Substitutions in a minibinder against a gp53-like domain-containing protein

The target is a gp53-like domain-containing protein from Lachnospiraceae.

Target sequence: TNADLSVTNTNISYMLDELNRNLGFVYGSNSNGYYKKYNNGLLEMWGRTNFTATTNLVQIKTVNFPLSFNNTSYYFSLSLGQNGNIATKLFEGNEGGNLIRSSSSTVCGCNKTNGNWNIYFTWRAIGSWK

Starting binder sequence: SEEEELEENRAEAKKLLKRAKKILKRLEEVMEEIEEDMEELEAAGSASAAEALAMDEAEMKTLKKDKKPLKKAMKILEAQL

Folding the sequences together gives this model.
């Protein structure tokens, strides 16, 4: 019927909209975080994690990315979250201040006061996957 | 009227078919780009290249799966014209 055709065409329109959106990028996640992988080679990744509670005034942690870049020249940024009020610095690098990167990971650290709390932070990485 | 409704559906089908053809062309272009990328990644052979290759293989599988209902929809739209 004409009503059936109208419903069919509406459903086709929704499918076309979805396909058009999907052809630009893939969005997903795994245990390491979230990603948006673009067909043109751009890769954006992000996540949330923490430095484990300790009496040490310097904390160091490796952040593993959900996917890999094709090099180590990606942009990486950090932001303090829950319990971050006891952190005096937040940085990418090891305790000596050196970047320790792979295509799928980097090292982060913080300096803190004497509080023994999990210090949460978010991270974002932007670069190329191809 | 029934005739007026049919003509409205036909006009919409024409519009949708143009959209579908454009999307199919884009989908085939993306598949070609991915195939070229996969060839380069296989040649590179690094650990990061292997992970990127697996991602490309998964994306290609998704695109092939999407192409089938798209072509079916195009046949449905063509039948309305």
């Amino acid at each position: 019927t004409n009503a059936d055709l109208s419903v069919t065409n509406t459903n086709i329109s929704y499918m076309l909209d979805e396909l058009n959106r999907n052809l630009g990028f893939v969005y997903g996640s795994n245990s390491n975080g979230y990603y948006k992988k673009y067909n043109n080679g751009l890769l954006e990744m992000w996540g949330r994690t923490n430095f484990t509670a300790t009496t040490n005034l310097v904390q160091i942690k490796t952040v593993n990315f959900p996917l890999s870049f094709n090099n180590t020249s990606y942009y990486f940024s950090l932001s303090l979250g829950q319990n971050g009020n006891i952190a005096t610095k937040l940085f990418e690098g090891n305790e000596g201040g050196n970047l320790i990167r792979s295509s799928s990971s980097t090292v982060c650290g913080c300096n803190k006061t004497n509080g023994n709390w999990n210090i949460y932070f978010t991270w974002r990485a932007i670069g190329s996957w191809k | 009227s029934e005739e007026e409704e049919l003509e409205e559906n036909r006009a919409e089908a024409k519009k949708l078919l143009k959209r579908a053809k454009k999307i199919l062309k884009r989908l085939e272009e993306v598949m070609e780009e991915i195939e070229e990328d996969m060839e380069e990644l296989e040649a590179a052979g690094s650990a990061s290249a292997a992970e990127a290759l697996a991602m490309d293989e998964a994306e290609m599988k998704t695109l092939k799966k999407d192409k089938k209902p798209l072509k079916k929809a195009m046949k449905i739209l063509e039948a309305q014209l």

Every structure and binding outcome here is computed, and none is measured.

1. Problem: Is changing the binder's glutamate 12 to serine, valine 30 to isoleucine and alanine 52 to glycine a predicted upgrade over the start? Solution: No, it's a sideways move. The pose shifts and the larger Ile30 rests against target Leu23, but the other two positions contribute little contact. The start remains the running best.

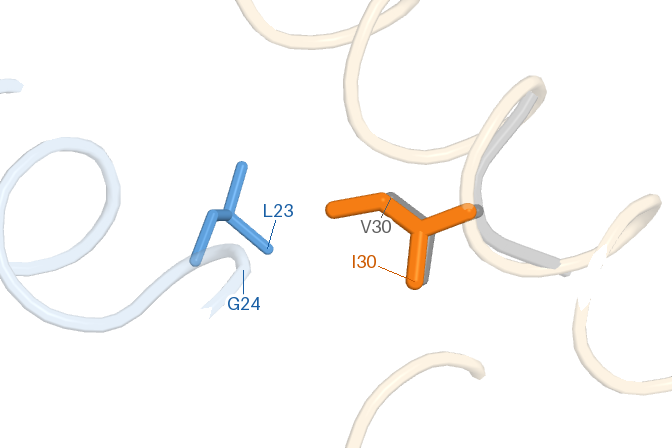
Valine 30 (gray) to isoleucine (orange), with target Leu23 and Gly24 (blue). Throughout, dashed lines are the polar contacts of just the one model drawn; the text goes by what most predictions agree on, which may be fewer bonds.

2. Problem: Does the candidate with leucine 16 to asparagine and methionine 55 to glutamate show enhanced predicted affinity? Solution: No, diminished. Binder Leu16 normally lies against target Asn9, Ser13 and Leu16. The candidate cannot be placed reliably, so contacts cannot identify the cause.

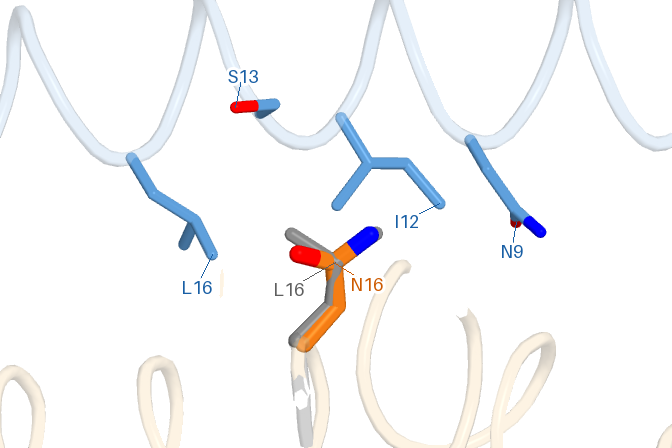
Leucine 16 to asparagine, with target Asn9, Ser13 and Leu16.

3. Problem: Are glutamate 5 to glutamine and leucine 16 to asparagine expected to make the binder stickier? Solution: No, likely unchanged. Gln5 still meets target Asn2, Asn16 keeps target Leu16, and binder Glu40 gains a hydrogen bond to target Tyr75. Asn16 being tolerated here casts suspicion on Glu55 in candidate 2.

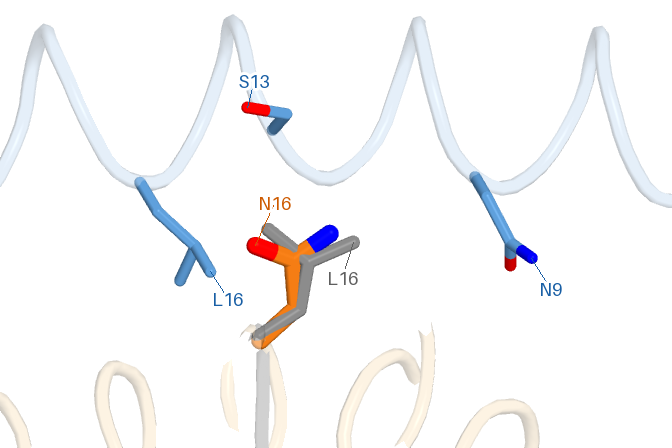
Leucine 16 to asparagine, beside target Asn9, Ser13 and Leu16.

4. Problem: Is arginine 19 to tyrosine with methionine 55 to tryptophan a predicted binding upgrade? Solution: Yes, and it becomes the running best. Tyr19 trades a salt bridge with target Asp17 for a hydrogen bond and packing. Where Met55 has no stable contact, Trp55 lies against target Leu42, Glu44 and Ile126, plausibly burying nonpolar strand surface.

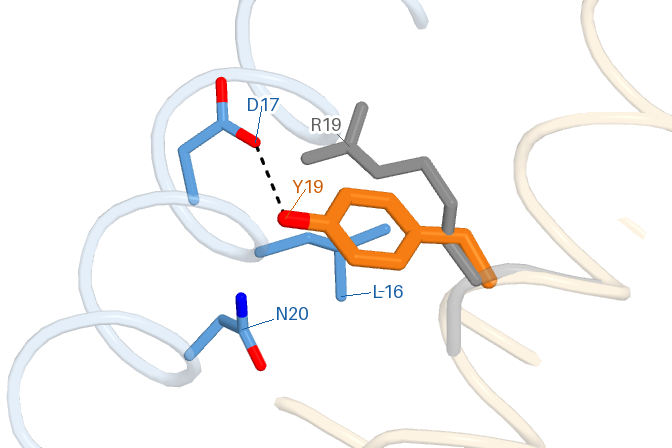
Arginine 19 to tyrosine, with target Leu16, Asp17 and Asn20.

5. Problem: Do leucine 6 to proline and leucine 16 to glutamine enhance modelled affinity over the running best? Solution: No, it is greatly diminished, and no reliable pose emerges. Binder Leu6 only grazes the target, but proline may break the first helix, while Gln16 may pack less well than leucine.

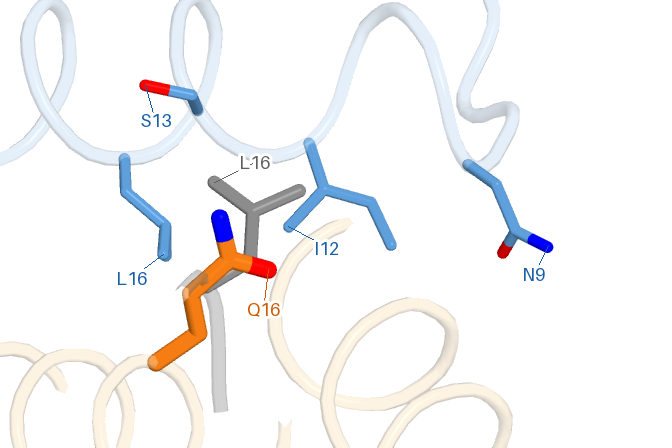
Leucine 16 to glutamine, with target Asn9, Ser13 and Leu16.

6. Problem: Are tyrosine 19 to aspartate, proline 69 to valine and alanine 73 to methionine predicted to make the binder stickier? Solution: No, likely less sticky. Met73 reaches target Met15, but the pose shifts and binder Trp55 leaves target Leu42. Asp19 loses tyrosine's hydrogen bond to target Asp17, whose like charge may repel it.

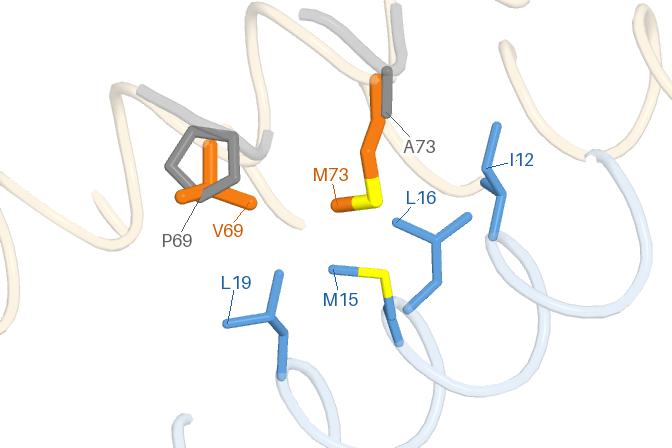
Alanine 73 to methionine and proline 69 to valine, with target Ile12 and Met15.

7. Problem: Are glutamate 5 to leucine, alanine 13 to tyrosine and arginine 26 to leucine a computed upgrade? Solution: No, a large downgrade. Binder Ala13 sits near target Asn9, where tyrosine might crowd the interface, but without a dependable pose this is conjecture.

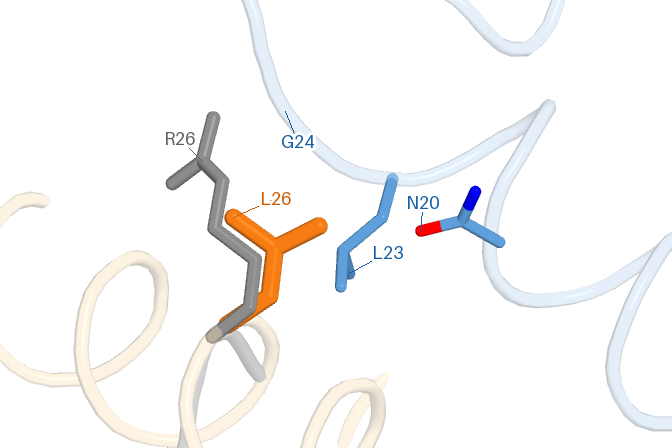
Arginine 26 to leucine, with target Asn20, Leu23 and Gly24.

8. Problem: Does the candidate with tyrosine 19 to histidine and aspartate 66 to methionine show enhanced predicted affinity? Solution: No, diminished. Met66 adds contact with target Leu23, which binder Val30 loses. The smaller His19 keeps target Leu16 but gives up Asp17 and Asn20, a plausible cost.

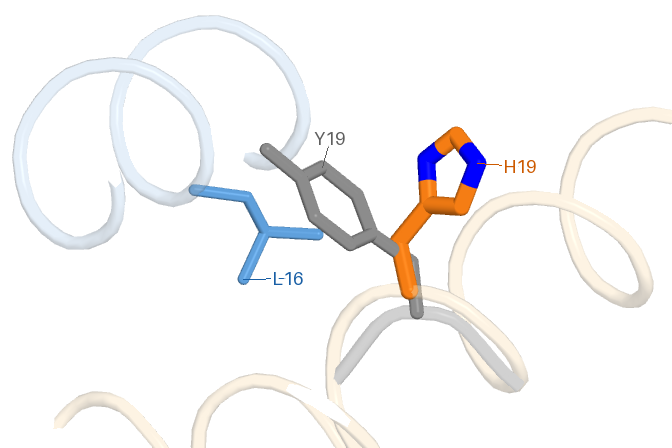
Tyrosine 19 to histidine, with target Leu16.

9. Problem: Are valine 30 to arginine and serine 48 to glycine expected to make the binder stickier? Solution: Yes, likely stickier, and both are kept. Arg30 retains valine's contact with target Leu23 and is long enough to hydrogen-bond to Tyr38. Gly48 only skims the target, but nearby Glu51 and Ala52 now meet target Ser73 and Ile126, respectively.

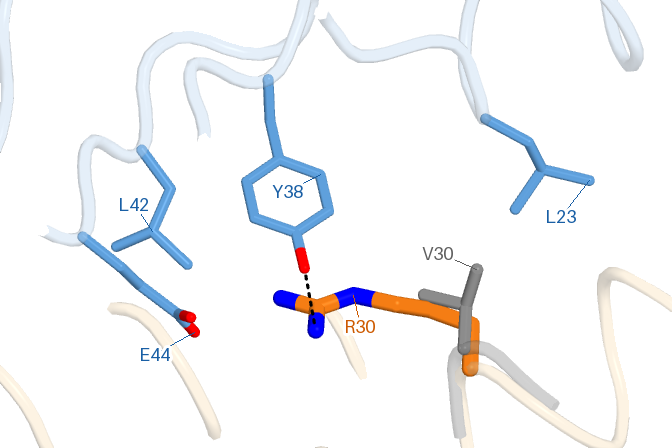
Valine 30 to arginine, with target Leu23, Tyr38 and Glu44.

10. Problem: Are leucine 16 to asparagine, tyrosine 19 to arginine and aspartate 37 to asparagine a predicted upgrade? Solution: Yes, and all three join the running best. Asn16 packs less than leucine, while Arg19 restores bonds to target Ser13 and Asp17. Binder Asp37 pairs with target Arg124 but sits near negative Glu44. Neutral Asn37 hydrogen-bonds to both, probably relieving repulsion.

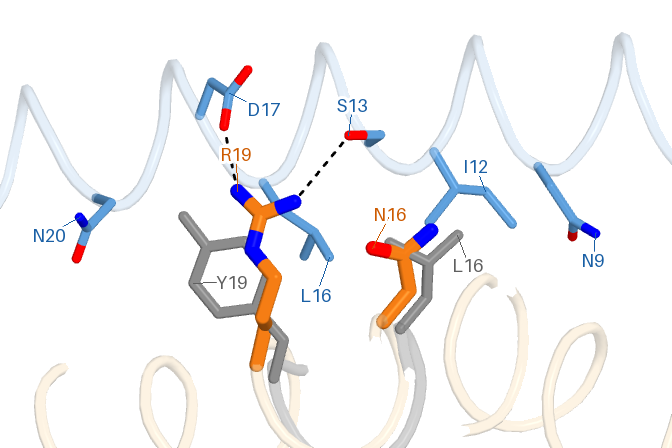
Tyrosine 19 to arginine and leucine 16 to asparagine, with target Ser13, Leu16 and Asp17.

11. Problem: Do asparagine 16 to glutamine, glutamate 33 to glutamine and leucine 70 to valine enhance computed affinity? Solution: No, it is sharply diminished. Gln16 moves from target Leu16 to Ser13, and the shorter Val70 hardly reaches target Leu19. Gln33 exchanges a salt bridge with target Lys36 for hydrogen bonds to Tyr38 and Glu44, perhaps displacing binder Arg30, which loses its bonds to both.

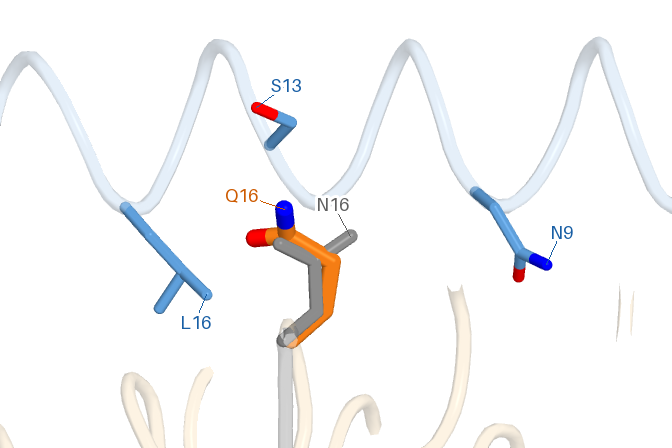
Asparagine 16 to glutamine, with target Asn9, Ser13 and Leu16.

12. Problem: Are asparagine 9 to arginine, arginine 30 to lysine and alanine 73 to arginine predicted to make the binder stickier? Solution: No, likely far less sticky, with no trustworthy pose. The substitutions may disturb hydrogen bonds to target Asn2 and Tyr38, and force a bulky charge against nonpolar Ile12.

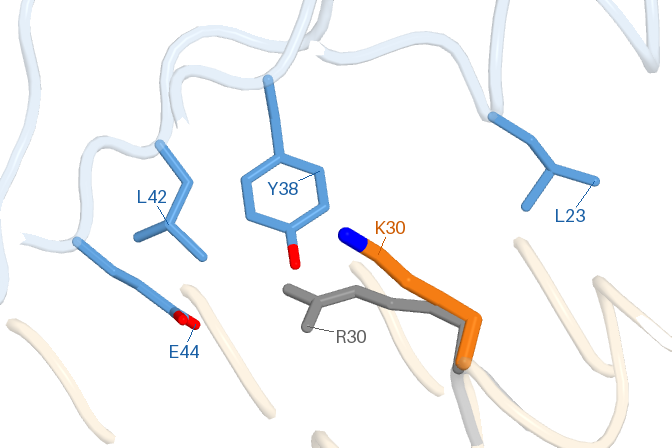
Arginine 30 to lysine, with target Leu23, Tyr38 and Glu44.

13. Problem: Are glutamate 5 to glutamine, arginine 19 to glutamate and arginine 30 to valine a modelled upgrade? Solution: No, a steep downgrade. Gln5 keeps target Asn2 and Val30 finds target Phe25, but the arginines' salt bridges to target Asp17 and Glu44 vanish. Glu19 may also be repelled, like Asp19 earlier.

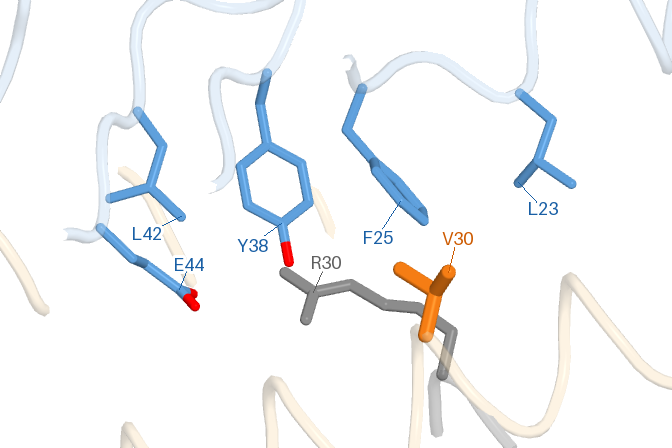
Arginine 30 to valine, with target Phe25, Tyr38 and Glu44.

14. Problem: Does the candidate with glutamate 12 to arginine and glutamate 51 to aspartate show enhanced predicted affinity? Solution: No, greatly diminished. Arg12 adds hydrogen bonds to target Ser6 and Thr10, while binder Asp51 and Ala52 loosen from target Ser73 and Ile126. These contacts do not readily explain so large a drop.

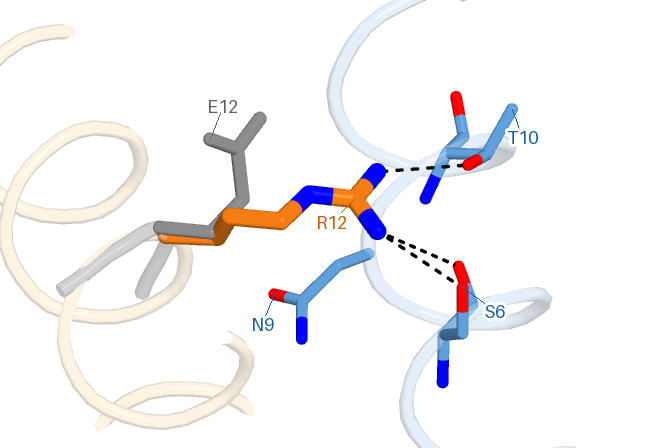
Glutamate 12 to arginine, with target Ser6, Asn9 and Thr10.

15. Problem: Are leucine 6 to tryptophan, arginine 26 to proline and alanine 73 to leucine expected to make the binder stickier? Solution: No, likely much less sticky. In a shifted pose, Trp6 gains packing and Leu73 swaps target Ile12 for Met15. Pro26 forfeits arginine's hydrogen bonds to target Asn20 and the Leu23 backbone, and probably distorts its own helix.

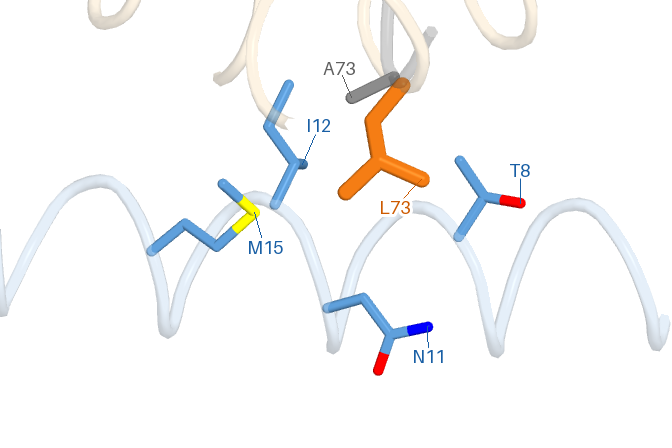
Alanine 73 to leucine, with target Ile12 and Met15.

16. Problem: Are arginine 10 to lysine, leucine 27 to methionine and glutamate 51 to valine a predicted upgrade? Solution: Yes, giving a new running best. Flexible Met27 settles against target Leu23, which leucine only brushes. Lys10 makes no lasting contact and Val51 eases away from target Ser73, so Met27 is a plausible but unproven contributor.

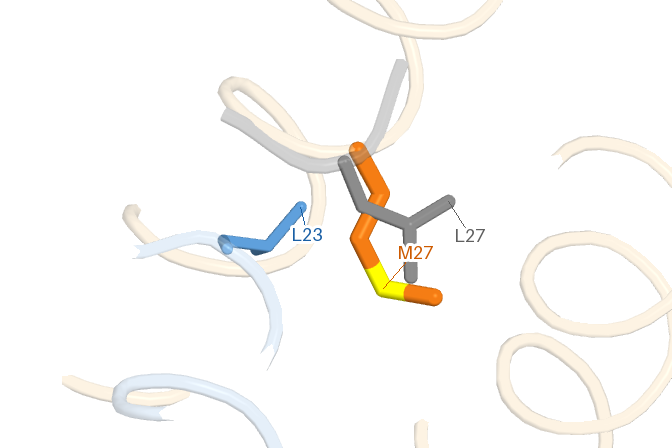
Leucine 27 to methionine, with target Leu23.

17. Problem: Do glutamate 5 to leucine, leucine 41 to methionine and aspartate 66 to glycine enhance modelled affinity? Solution: No, it is comparable, and the running best stands. Leu5 adds target Ala3, Met41 keeps target Tyr75, and Gly66 largely loses target Leu19, so gains and losses may cancel.

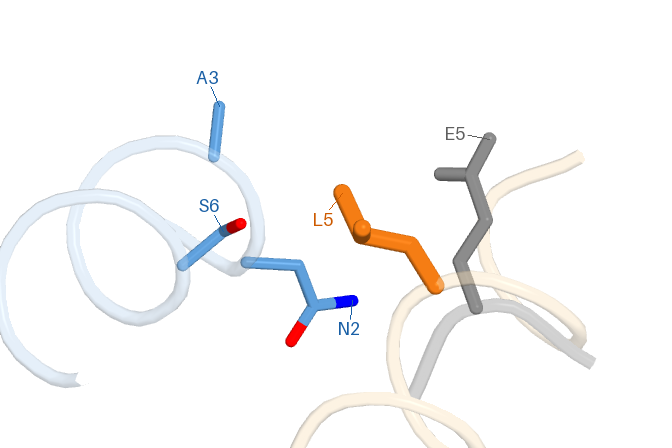
Glutamate 5 to leucine, with target Asn2, Ala3 and Ser6.

The overall best is candidate 16, predicted to bind far better than the start: SEEEELEENKAEAKKNLKRAKKILKRMEERMEEIEENMEELEAAGSAGAAVALAWDEAEMKTLKKDKKPLKKAMKILEAQL

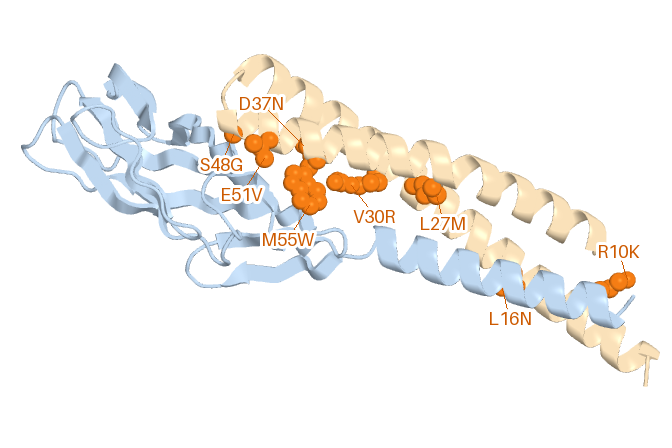
The final complex, with the target pale blue, the binder pale orange and side chains that differ from the start as orange spheres.

The predictions favor a binder that covers both the target's helix and its strands. Along the helix, nonpolar binder Ile23, Met27, Leu70, Ala73 and Leu77 cover target Ile12, Leu16, Leu19 and Leu23. Binder Arg26 supplies hydrogen bonds, position 19 suits arginine or tyrosine reaching target Asp17, and binder position 16 accepts leucine or asparagine.

Over the strands, they favor a large aromatic at binder position 55 near target Leu42, arginine at 30 for target Tyr38 and Glu44, glutamate at 33 for target Lys36, and a neutral amide at 37 between target Glu44 and Arg124.

They disfavor proline within the binder's first helix, acids at 19 and 55, glutamine at 16, and bulky replacements for Ala73. Because the substitutions come in groups, each of these preferences is an inference.